# Dressing an Antibody for a Helix and a Loop

Our target was a DUF302 domain-containing protein from bacteria, and the binder was an antibody Fv, a heavy-chain and a light-chain variable domain. The structures and the outcomes you'll hear about were all computed; nothing here was measured in a laboratory. Residues are numbered sequentially along each chain.

Target sequence: MEYALKKETSLSYEEALQKLPELLKEQGFGVLTEIDVKETLKKKLDVDYDKYKILGACNPKFAYKALSNEPEVGVLLPCNVVVHEKDGKTMIMAFNPINIGQMSDNPTLKELGTEVKSAFEQIFAKIPG

Starting design: VH: QVQLKQSDAELVKPGASVKISCKASGYNFTKAVIHWVKQKPEQGLDWIGYIYAKKGIIKYNEKFKDKVTLTADKSSSTASMHLNSLTSEDSAVYFCKRERRGAGYWGQGTTLTVSS VL: DILMTQSHKFMSTSVGDRVSITCKASQDIYSFLAWYQQKPGRSPKVLIYSATIRNTGVPDRFTGSGSGTDFTLTISNVQSEDLTDYFCQQNLQPPLTFGVGTKLELK

A model of the two together, with the target as the first chain:
């Protein structure tokens, strides 16, 4: 079971971080949180890690539907989207939402997982690559 | 141990209605989806629909939506399927199936014979 | 609708052999697939769910494999009681659909 969607992009790390919020917004996702992993690891452990940022993306309609049906699903929210640069290559990754349907017996969450998957497929299709 | 006990075989006339019941035991009735499946000799299996009693969610296969009504009674842990306007094409074995995490546990089946 | 195809309606085998029954989905269903055994006049019994997970009480000789569109049920060391019908079902999305079944017969 693959827990991550992945696409290598021709965009630089910085260009990807600029473009990705726009693509997310087209599908109703806003970026609510971010974690700069390189900066955090340097500050906390004094180690030099790759450029790596985690974006917490949320579509309020999907989130409300999910939480109204099963509050426990909040442990899987928001939808994390990652930009990682290594060896001159930029990778965009996201949590694969189809997995929500394998974690719950609630049929509304299975349906929602496929809807979110479709939205992310449209987002990833617009990433230059 | 999970059990689904279905009502007895039925012999009915065309145009009548019938209610097939499925009584669950050995688990919390509301925690699993109950599916209904039709099996005819030589025609395989048709999924009719499901009911999720915890949230009151019902989904029908489009091909059965005008034939079938699904209900559930939490107090008796019983799912029921009502079939209306019966014809000979409705003669089949009907199963209820409890599904949890993708595993389906089937009732013993109820044979419906529609004959004049 | 997601079409589930079992390419062989009948397969011949001998007791002690290894046999593989295939099931193909018309689109990606990830691991949302179950395998059922059904004896004549009886209700189906789940063998494998989530494509690869053996249900409690099912003998080790039954193994599920595959993901996506191509799935296999393998029976090693076939026993006489295994000579019956097997079908797959996708449970990703409505309408839920079944393979037509594969009947395992004595060679």
């Amino acid at each position: 079971m693959e827990y991550a969607l992945k696409k290598e992009t021709s965009l630089s790390y910085e260009e990807a971080l600029q473009k990705l919020p726009e693509l997310l917004k087209e599908q109703g996702f806003g970026v609510l949180t971010e974690i700069d992993v390189k900066e955090t690891l340097k500050k906390k452990l004094d180690v030099d890690y790759d450029k790596y940022k985690i974006l917490g993306a949320c579509n309020p309609k999907f989130a409300y539907k999910a939480l109204s049906n099963e509050p426990e699903v909040g442990v899987l929210l928001p939808c994390n989207v990652v930009v990682h640069e290594k060896d001159g290559k930029t990778m965009i990754m996201a949590f694969n939402p189809i997995n929500i349907g394998q974690m719950s017996d609630n049929p509304t969450l299975k349906e929602l997982g496929t809807e979110v998957k479709s939205a992310f497929e449209q987002i990833f299709a617009k990433i230059p690559g | 141990q999970v059990q689904l006990k279905q009502s007895d075989a039925e012999l009915v006339k065309p145009g009548a209605s019938v209610k097939i019941s499925c009584k669950a035991s050995g688990y919390n009735f509301t925690k699993a989806v109950i599916h209904w499946v039709k099996q005819k000799p030589e025609q395989g299996l048709d999924w009719i629909g499901y009911i999720y009693a915890k949230k009151g969610i019902i989904k029908y296969n489009e091909k059965f939506k005008d034939k079938v009504t699904l209900t559930a009674d939490k107090s008796s842990s019983t799912a029921s399927m009502h079939l209306n306007s019966l014809t000979s094409e409705d003669s089949a074995v009907y199963f209820c199936k409890r599904e949890r995490r993708g595993a389906g546990y089937w009732g013993q089946g109820t044979t419906l014979t529609v004959s004049s | 609708d997601i079409l589930m195809t079992q390419s062989h309606k009948f397969m011949s085998t001998s007791v002690g052999d290894r046999v593989s029954i295939t099931c193909k989905a018309s689109q990606d269903i990830y691991s949302f697939l179950a395998w059922y055994q059904q004896k004549p006049g009886r209700s189906p019994k789940v063998l494998i769910y989530s494509a690869t997970i053996r249900n409690t009480g099912v003998p080790d000789r039954f193994t599920g494999s595959g993901s996506g569109t191509d799935f296999t049920l393998t029976i090693s060391n076939v026993q006489s009681e295994d000579l019956t019908d097997y079908f797959c079902q996708q449970n990703l999305q409505p309408p839920l659909t079944f393979g037509v079944g594969t009947k395992l017969e004595l060679k």

## The site

The target offered a mostly helical surface, running from I98 to M103 and from P107 to E121, with N69 at one edge. M1 and the loop S104, D105 and N106 completed it. It mixed greasy spots (I98, P107) with charged ones: D105 and E111 negative, K110 and K117 positive.

In the starting model, heavy-chain V33, Y50 and Y52 lay against P107, while heavy-chain R100 and R101 formed salt bridges with D105. On the light chain, Y30 reached I98 and K117, F32 covered G101, Q102 and K110, and N91 made a backbone hydrogen bond to K110.

## Light-chain loops over the I98–K110 surface

Step 1 was the light-chain mutation F32Y, in CDR-L1. The modelled interaction got stronger, and Y32 entered the current lead. F32 had rested on G101, Q102 and K110. Y32 kept those contacts, added M1, and its side chain hydrogen-bonded to the backbone of I98, G101 and Q102. The likely reason is that tyrosine keeps the aromatic ring and adds a polar hydroxyl.

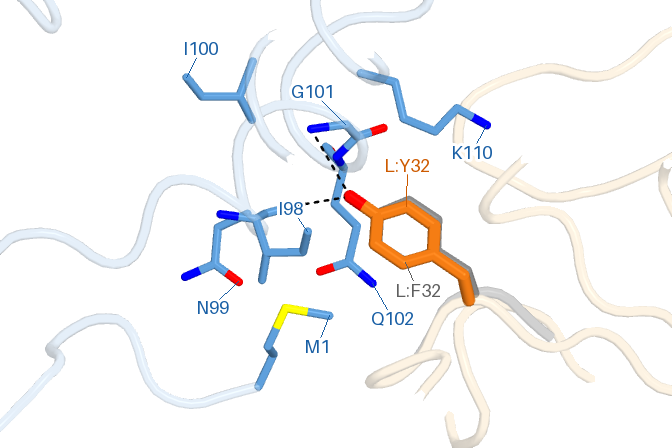
Light-chain F32Y, with the old side chain in gray, the new one in orange and target residues including G101, Q102 and K110 in blue. Throughout, dashed lines are the polar contacts of just the one model drawn; the description keeps to bonds found in a majority of the models.

Step 2 combined heavy-chain I57F with light-chain Y32N and L92F. It ranked far worse, so the lead stood. I57 had only grazed the target around P107, and L92 had done the same near I98, whereas Y32 was well engaged. The model no longer placed the partners reliably. Asparagine is polar but has no aromatic ring, which may have hurt, though the three changes can't be separated.

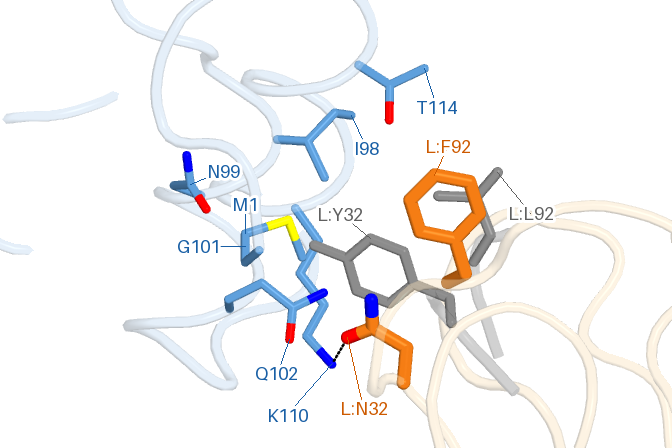
Light-chain Y32N and L92F, near target residues I98, Q102, K110 and T114.

Step 3 brought heavy-chain K55E together with light-chain Y32E and L92D. Again the result was far worse, and the lead was kept. K55 had rested on N69 in the lead, beside the contacts of Y32 already described. No dependable arrangement came back, so there were no new contacts to read. Three added acids changed the binder's charge sharply, a plausible but unproven cause.

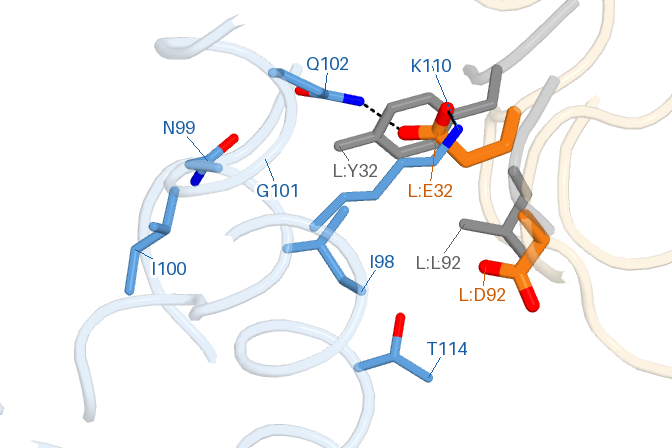
Light-chain Y32E and L92D, near target residues I98, Q102, K110 and T114.

Step 4 was a single light-chain mutation, S31N. It ranked about the same and was not carried forward. S31 had only brushed M1 and Q102; N31 settled against M1 and hydrogen-bonded to Q102, as a larger, polar amide plausibly could. Elsewhere, heavy-chain K59 gained a salt bridge with E111, but Y32 lost its hydrogen bond to the backbone of Q102. Gains and losses may have roughly cancelled.

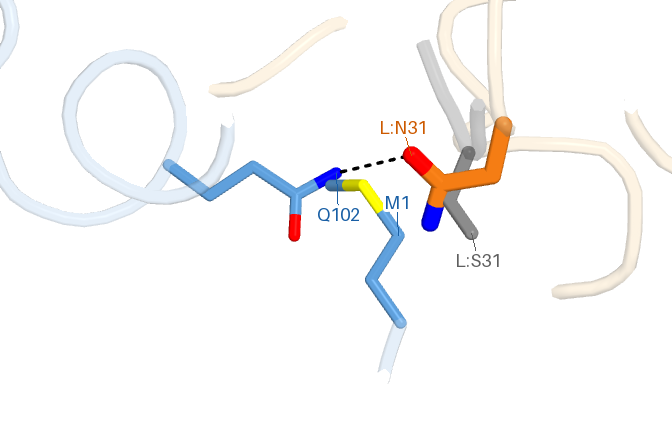
Light-chain S31N, beside target residues M1 and Q102.

## Heavy-chain CDR-H2 and the P107 patch

Step 5 was heavy-chain Y50V. The ranking hardly moved, and the lead stayed put. Y50 had lain against P107, which the smaller V50 only skimmed. The model also lost R100's salt bridge with D105, while V33 moved onto D105 and K59 onto P107. These shifts don't clearly explain an even result.

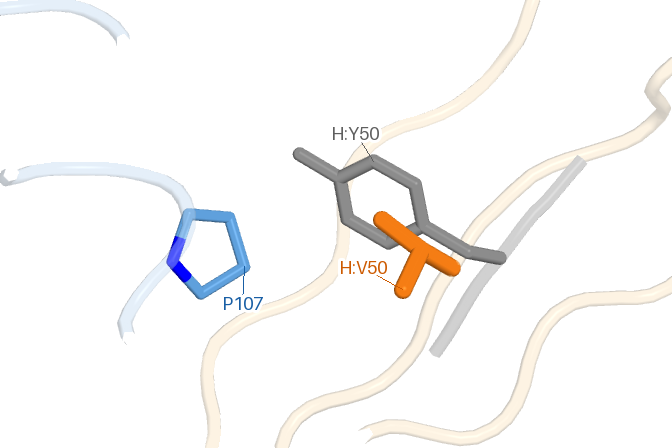
Heavy-chain Y50V, beside target residue P107.

Step 6 joined heavy-chain K55S and I57L with light-chain Y32D. The modelled interaction got weaker, though less drastically than in steps 2 and 3, and the lead held. S55 lost the contact with N69, and L57 rested on P107. D32 formed a salt bridge with K110 but gave up the tyrosine's broad contacts and backbone hydrogen bonds. Perhaps one charge pair could not repay the lost aromatic surface, but the other two mutations cloud that reading.

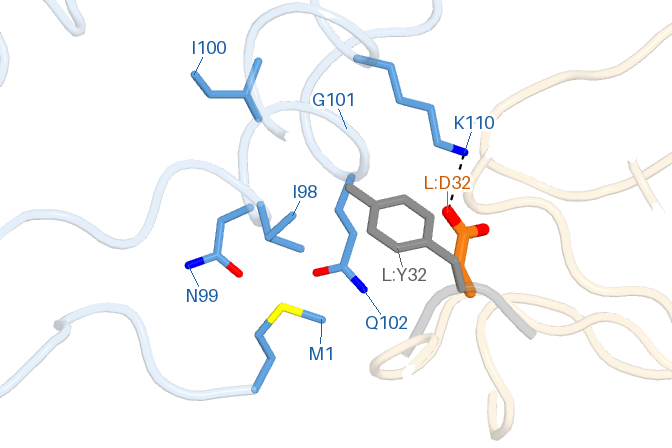
Light-chain Y32D, near target residues I98, G101, Q102 and K110.

Step 7 put heavy-chain Y50S and Y52K alongside light-chain Y32L. It ranked far worse and was dropped. Y50 and Y52 had both leaned on P107, with Y52 also touching N106. The modelled complex lost its definite pose. Three aromatic rings went at once, which may be the common thread, though no single loss can be blamed.

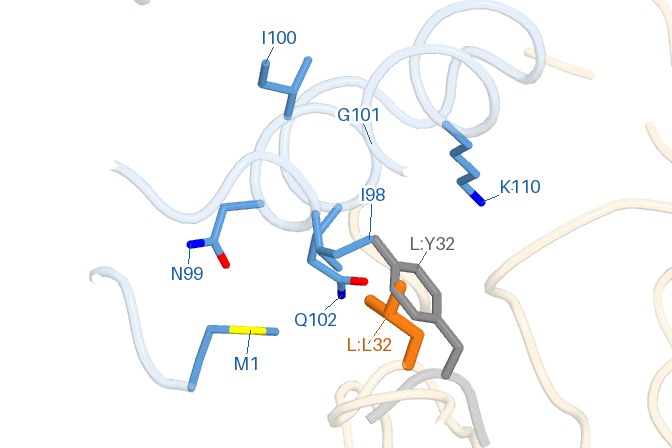
Light-chain Y32L, near target residues I98, G101, Q102 and K110.

Step 8 comprised heavy-chain Y52A plus light-chain Y32W and S50G. This too fell far behind the unchanged lead. Y52 had covered N106 and P107, and S50 had only just met Q102. Tryptophan is aromatic but bulkier than tyrosine, so it may have fitted poorly; equally, the loss of Y52 may have mattered. With no trustworthy pose, the contacts can't decide.

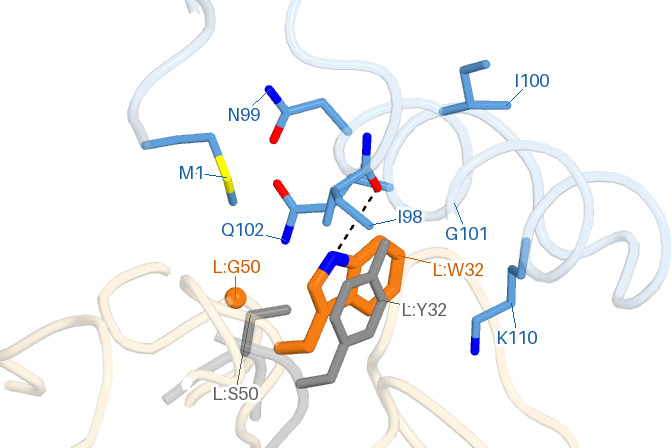
Light-chain Y32W and S50G, near target residues I98, G101, Q102 and K110.

## Heavy-chain CDR-H3 and the D105 loop

Step 9 set heavy-chain R101Y beside light-chain Y32S and S50T. The outcome was far worse, and the lead was retained. In that lead, R101 made a salt bridge and a backbone hydrogen bond to D105, while its side chain hydrogen-bonded to the backbone of M103. Y101 carries no positive charge to pair with D105, which may have contributed, but Y32 was lost too and the pose was unreliable.

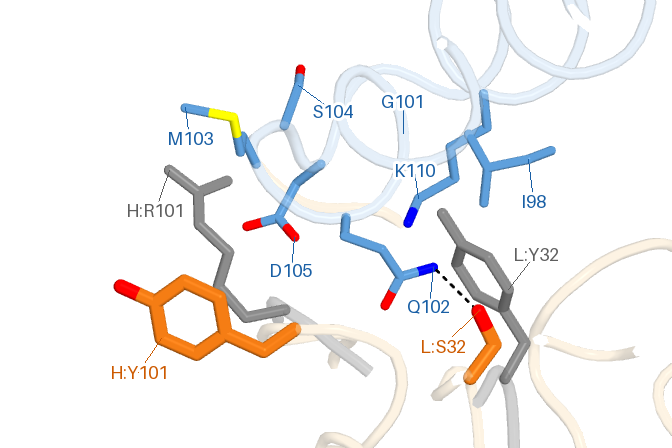
Heavy-chain R101Y and light-chain Y32S, near target residues Q102, M103, D105 and K110.

Step 10 grouped heavy-chain Y52R and R101S with light-chain S31Y. It ranked far worse, leaving the lead as it was. Y52's ring over N106 and P107 and R101's charge opposite D105 both disappeared. Either loss could plausibly matter; without a settled pose, the model did not say which.

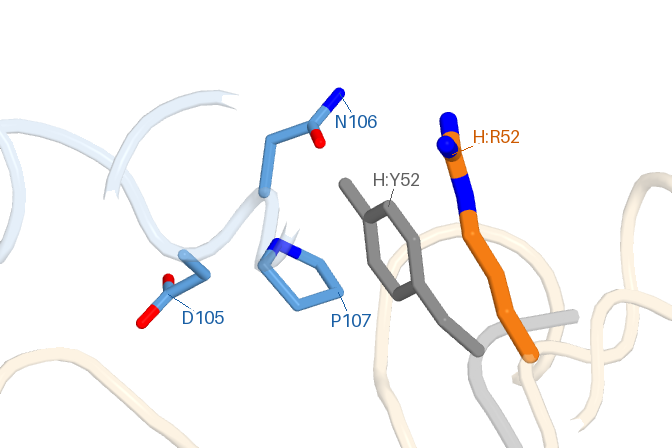
Heavy-chain Y52R, laid onto the earlier design's pose near target residues D105, N106 and P107.

Step 11 was heavy-chain R101K on its own. The modelled interaction stayed about as strong, and R101 remained in the lead. K101 kept the backbone hydrogen bond to D105 but showed neither the salt bridge nor the contact with M103. Lysine preserves the positive charge, which may help explain the tolerance, though the missing contacts leave it partly unexplained.

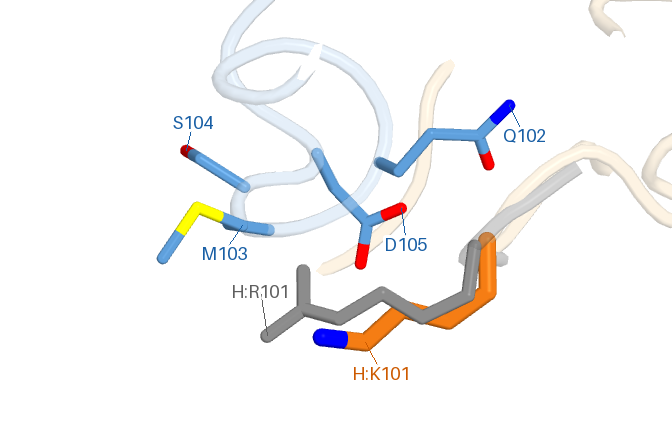
Heavy-chain R101K, near target residues M103, S104 and D105.

## Around Q102, N106 and P107

Step 12 was light-chain S50R, in CDR-L2. It ranked level with the lead and was not adopted. S50 had scarcely met Q102; the longer R50 lay against it. Heavy-chain Y50 and K59 both engaged E111, while R101 lost its backbone hydrogen bond to D105. That mixture may account for the lack of net change.

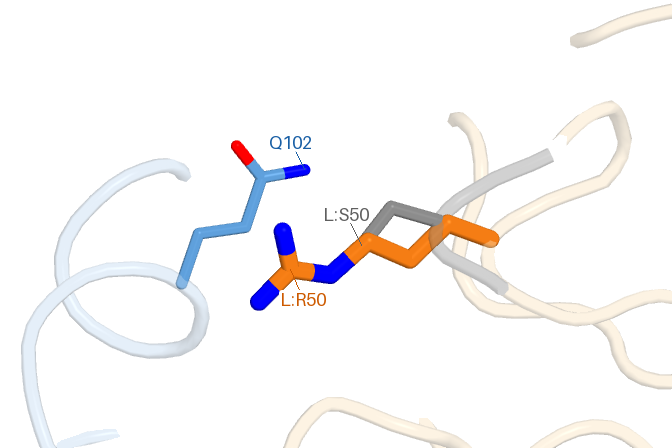
Light-chain S50R, beside target residue Q102.

Step 13 was heavy-chain Y52F. There was no meaningful change in rank, and Y52 stayed. Both side chains rested on N106 and P107. The simplest inference is that the shared aromatic ring does the work here and the hydroxyl adds little.

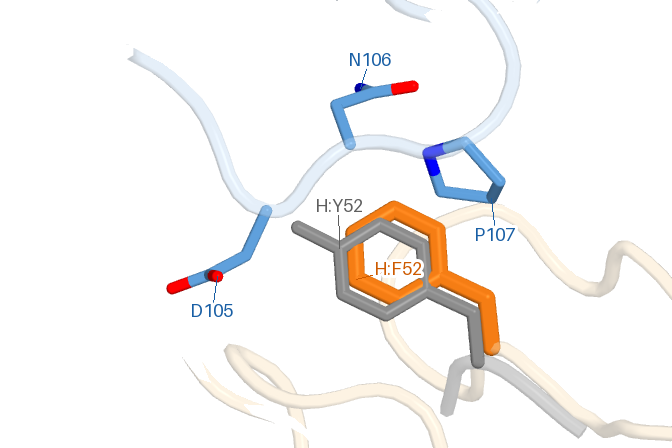
Heavy-chain Y52F, beside target residues D105, N106 and P107.

## The charged helix: K110, E111 and K117

Step 14 took in heavy-chain K55N and light-chain Y30I and N91D. It ranked far worse, and none of the three was kept. Y30 had touched M1 and I98 and hydrogen-bonded to K117; N91 had held K110 through its backbone. Isoleucine cannot make tyrosine's side-chain hydrogen bond, a possible cost, but the pose was uncertain and the mutations were not separated.

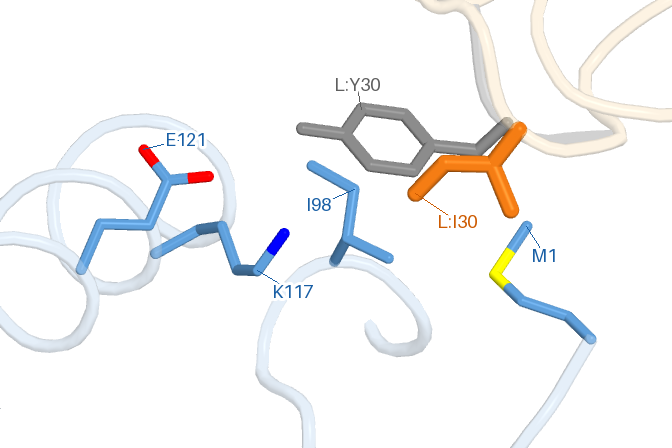
Light-chain Y30I, laid onto the earlier design's pose near target residues M1, I98 and K117.

Step 15 united heavy-chain A53P and I57K with light-chain S31N. It ranked better, and all three entered the current lead. P53, like A53, had no steady contact. K57 hydrogen-bonded to T108 and formed a salt bridge with E111, where I57 had only grazed its neighbours. N31 again met M1 and Q102. Opposite charges at K57 and E111 offer a reasonable explanation, though the credit belongs to the group.

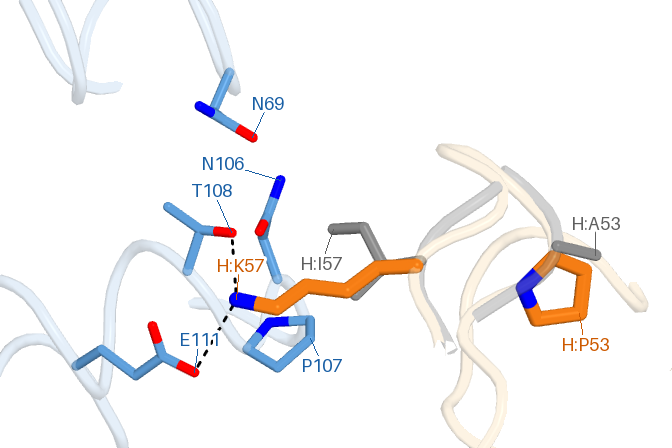
Heavy-chain A53P and I57K, near target residues P107, T108 and E111.

Step 16 paired heavy-chain A103V with light-chain N91D and L96E. The modelled interaction got stronger once more, and all three were carried forward. D91 kept the backbone hydrogen bond to K110 and added a salt bridge, as an acid facing a lysine plausibly would. V103 and E96 made no steady contact, so their share is unknown. K59 gained a salt bridge with E111, while R101 gave up its backbone hydrogen bond to D105.

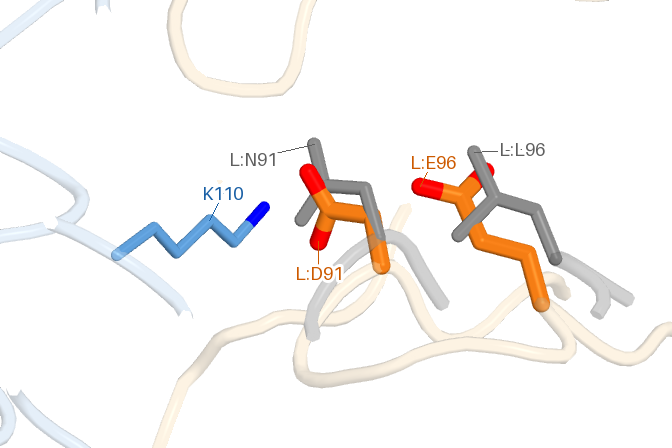
Light-chain N91D and L96E, near target residue K110.

## The design that came out on top

The design from step 16 was the overall best, ranking far better than the start, with moderate confidence in its modelled interface.

Final design: VH: QVQLKQSDAELVKPGASVKISCKASGYNFTKAVIHWVKQKPEQGLDWIGYIYPKKGKIKYNEKFKDKVTLTADKSSSTASMHLNSLTSEDSAVYFCKRERRGVGYWGQGTTLTVSS VL: DILMTQSHKFMSTSVGDRVSITCKASQDIYNYLAWYQQKPGRSPKVLIYSATIRNTGVPDRFTGSGSGTDFTLTISNVQSEDLTDYFCQQDLQPPETFGVGTKLELK

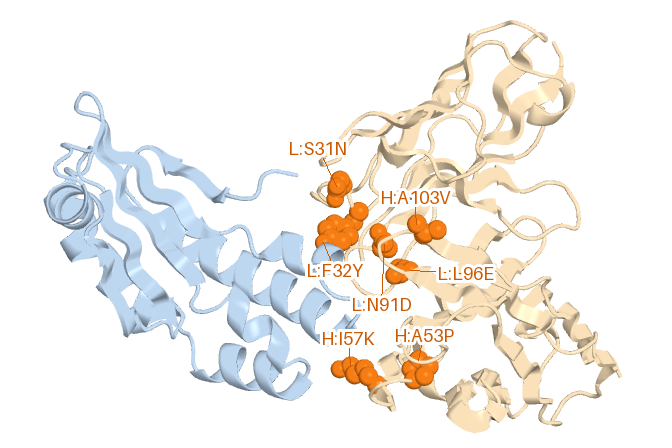
The whole complex, with the target in pale blue, the binder in pale orange and the side chains that differ from the start as orange spheres.

## What this target wants from a binder

The predictions favor tyrosine at light-chain 32, an aromatic ring with a polar hydroxyl. Phenylalanine ranked lower in a direct comparison; every other replacement came in a losing group, so those verdicts are less certain. Light-chain Y30 is worth keeping for M1, I98 and K117, though its only replacement was never tested alone.

Over P107, heavy-chain 52 appears to need an aromatic side chain, and tyrosine and phenylalanine served equally. Heavy-chain 50 looked more forgiving, since valine alone held rank. Facing D105, positive charge suits heavy-chain 100 and 101; lysine was tolerated at 101.

An acid at light-chain 91 can pair with K110, and lysines at heavy-chain 57 and 59 can reach E111. The mutations at 91 and 57 succeeded only within groups, and K57's contacts were not among the main ones in the final model. Asparagine at light-chain 31 was neutral alone and part of a winning group.

What to avoid, on this evidence, is giving up the light-chain Y32 ring for a small, acidic or aliphatic side chain, or stripping the positive charge from heavy-chain 101. Changing several well-engaged residues at once also makes a failure hard to read.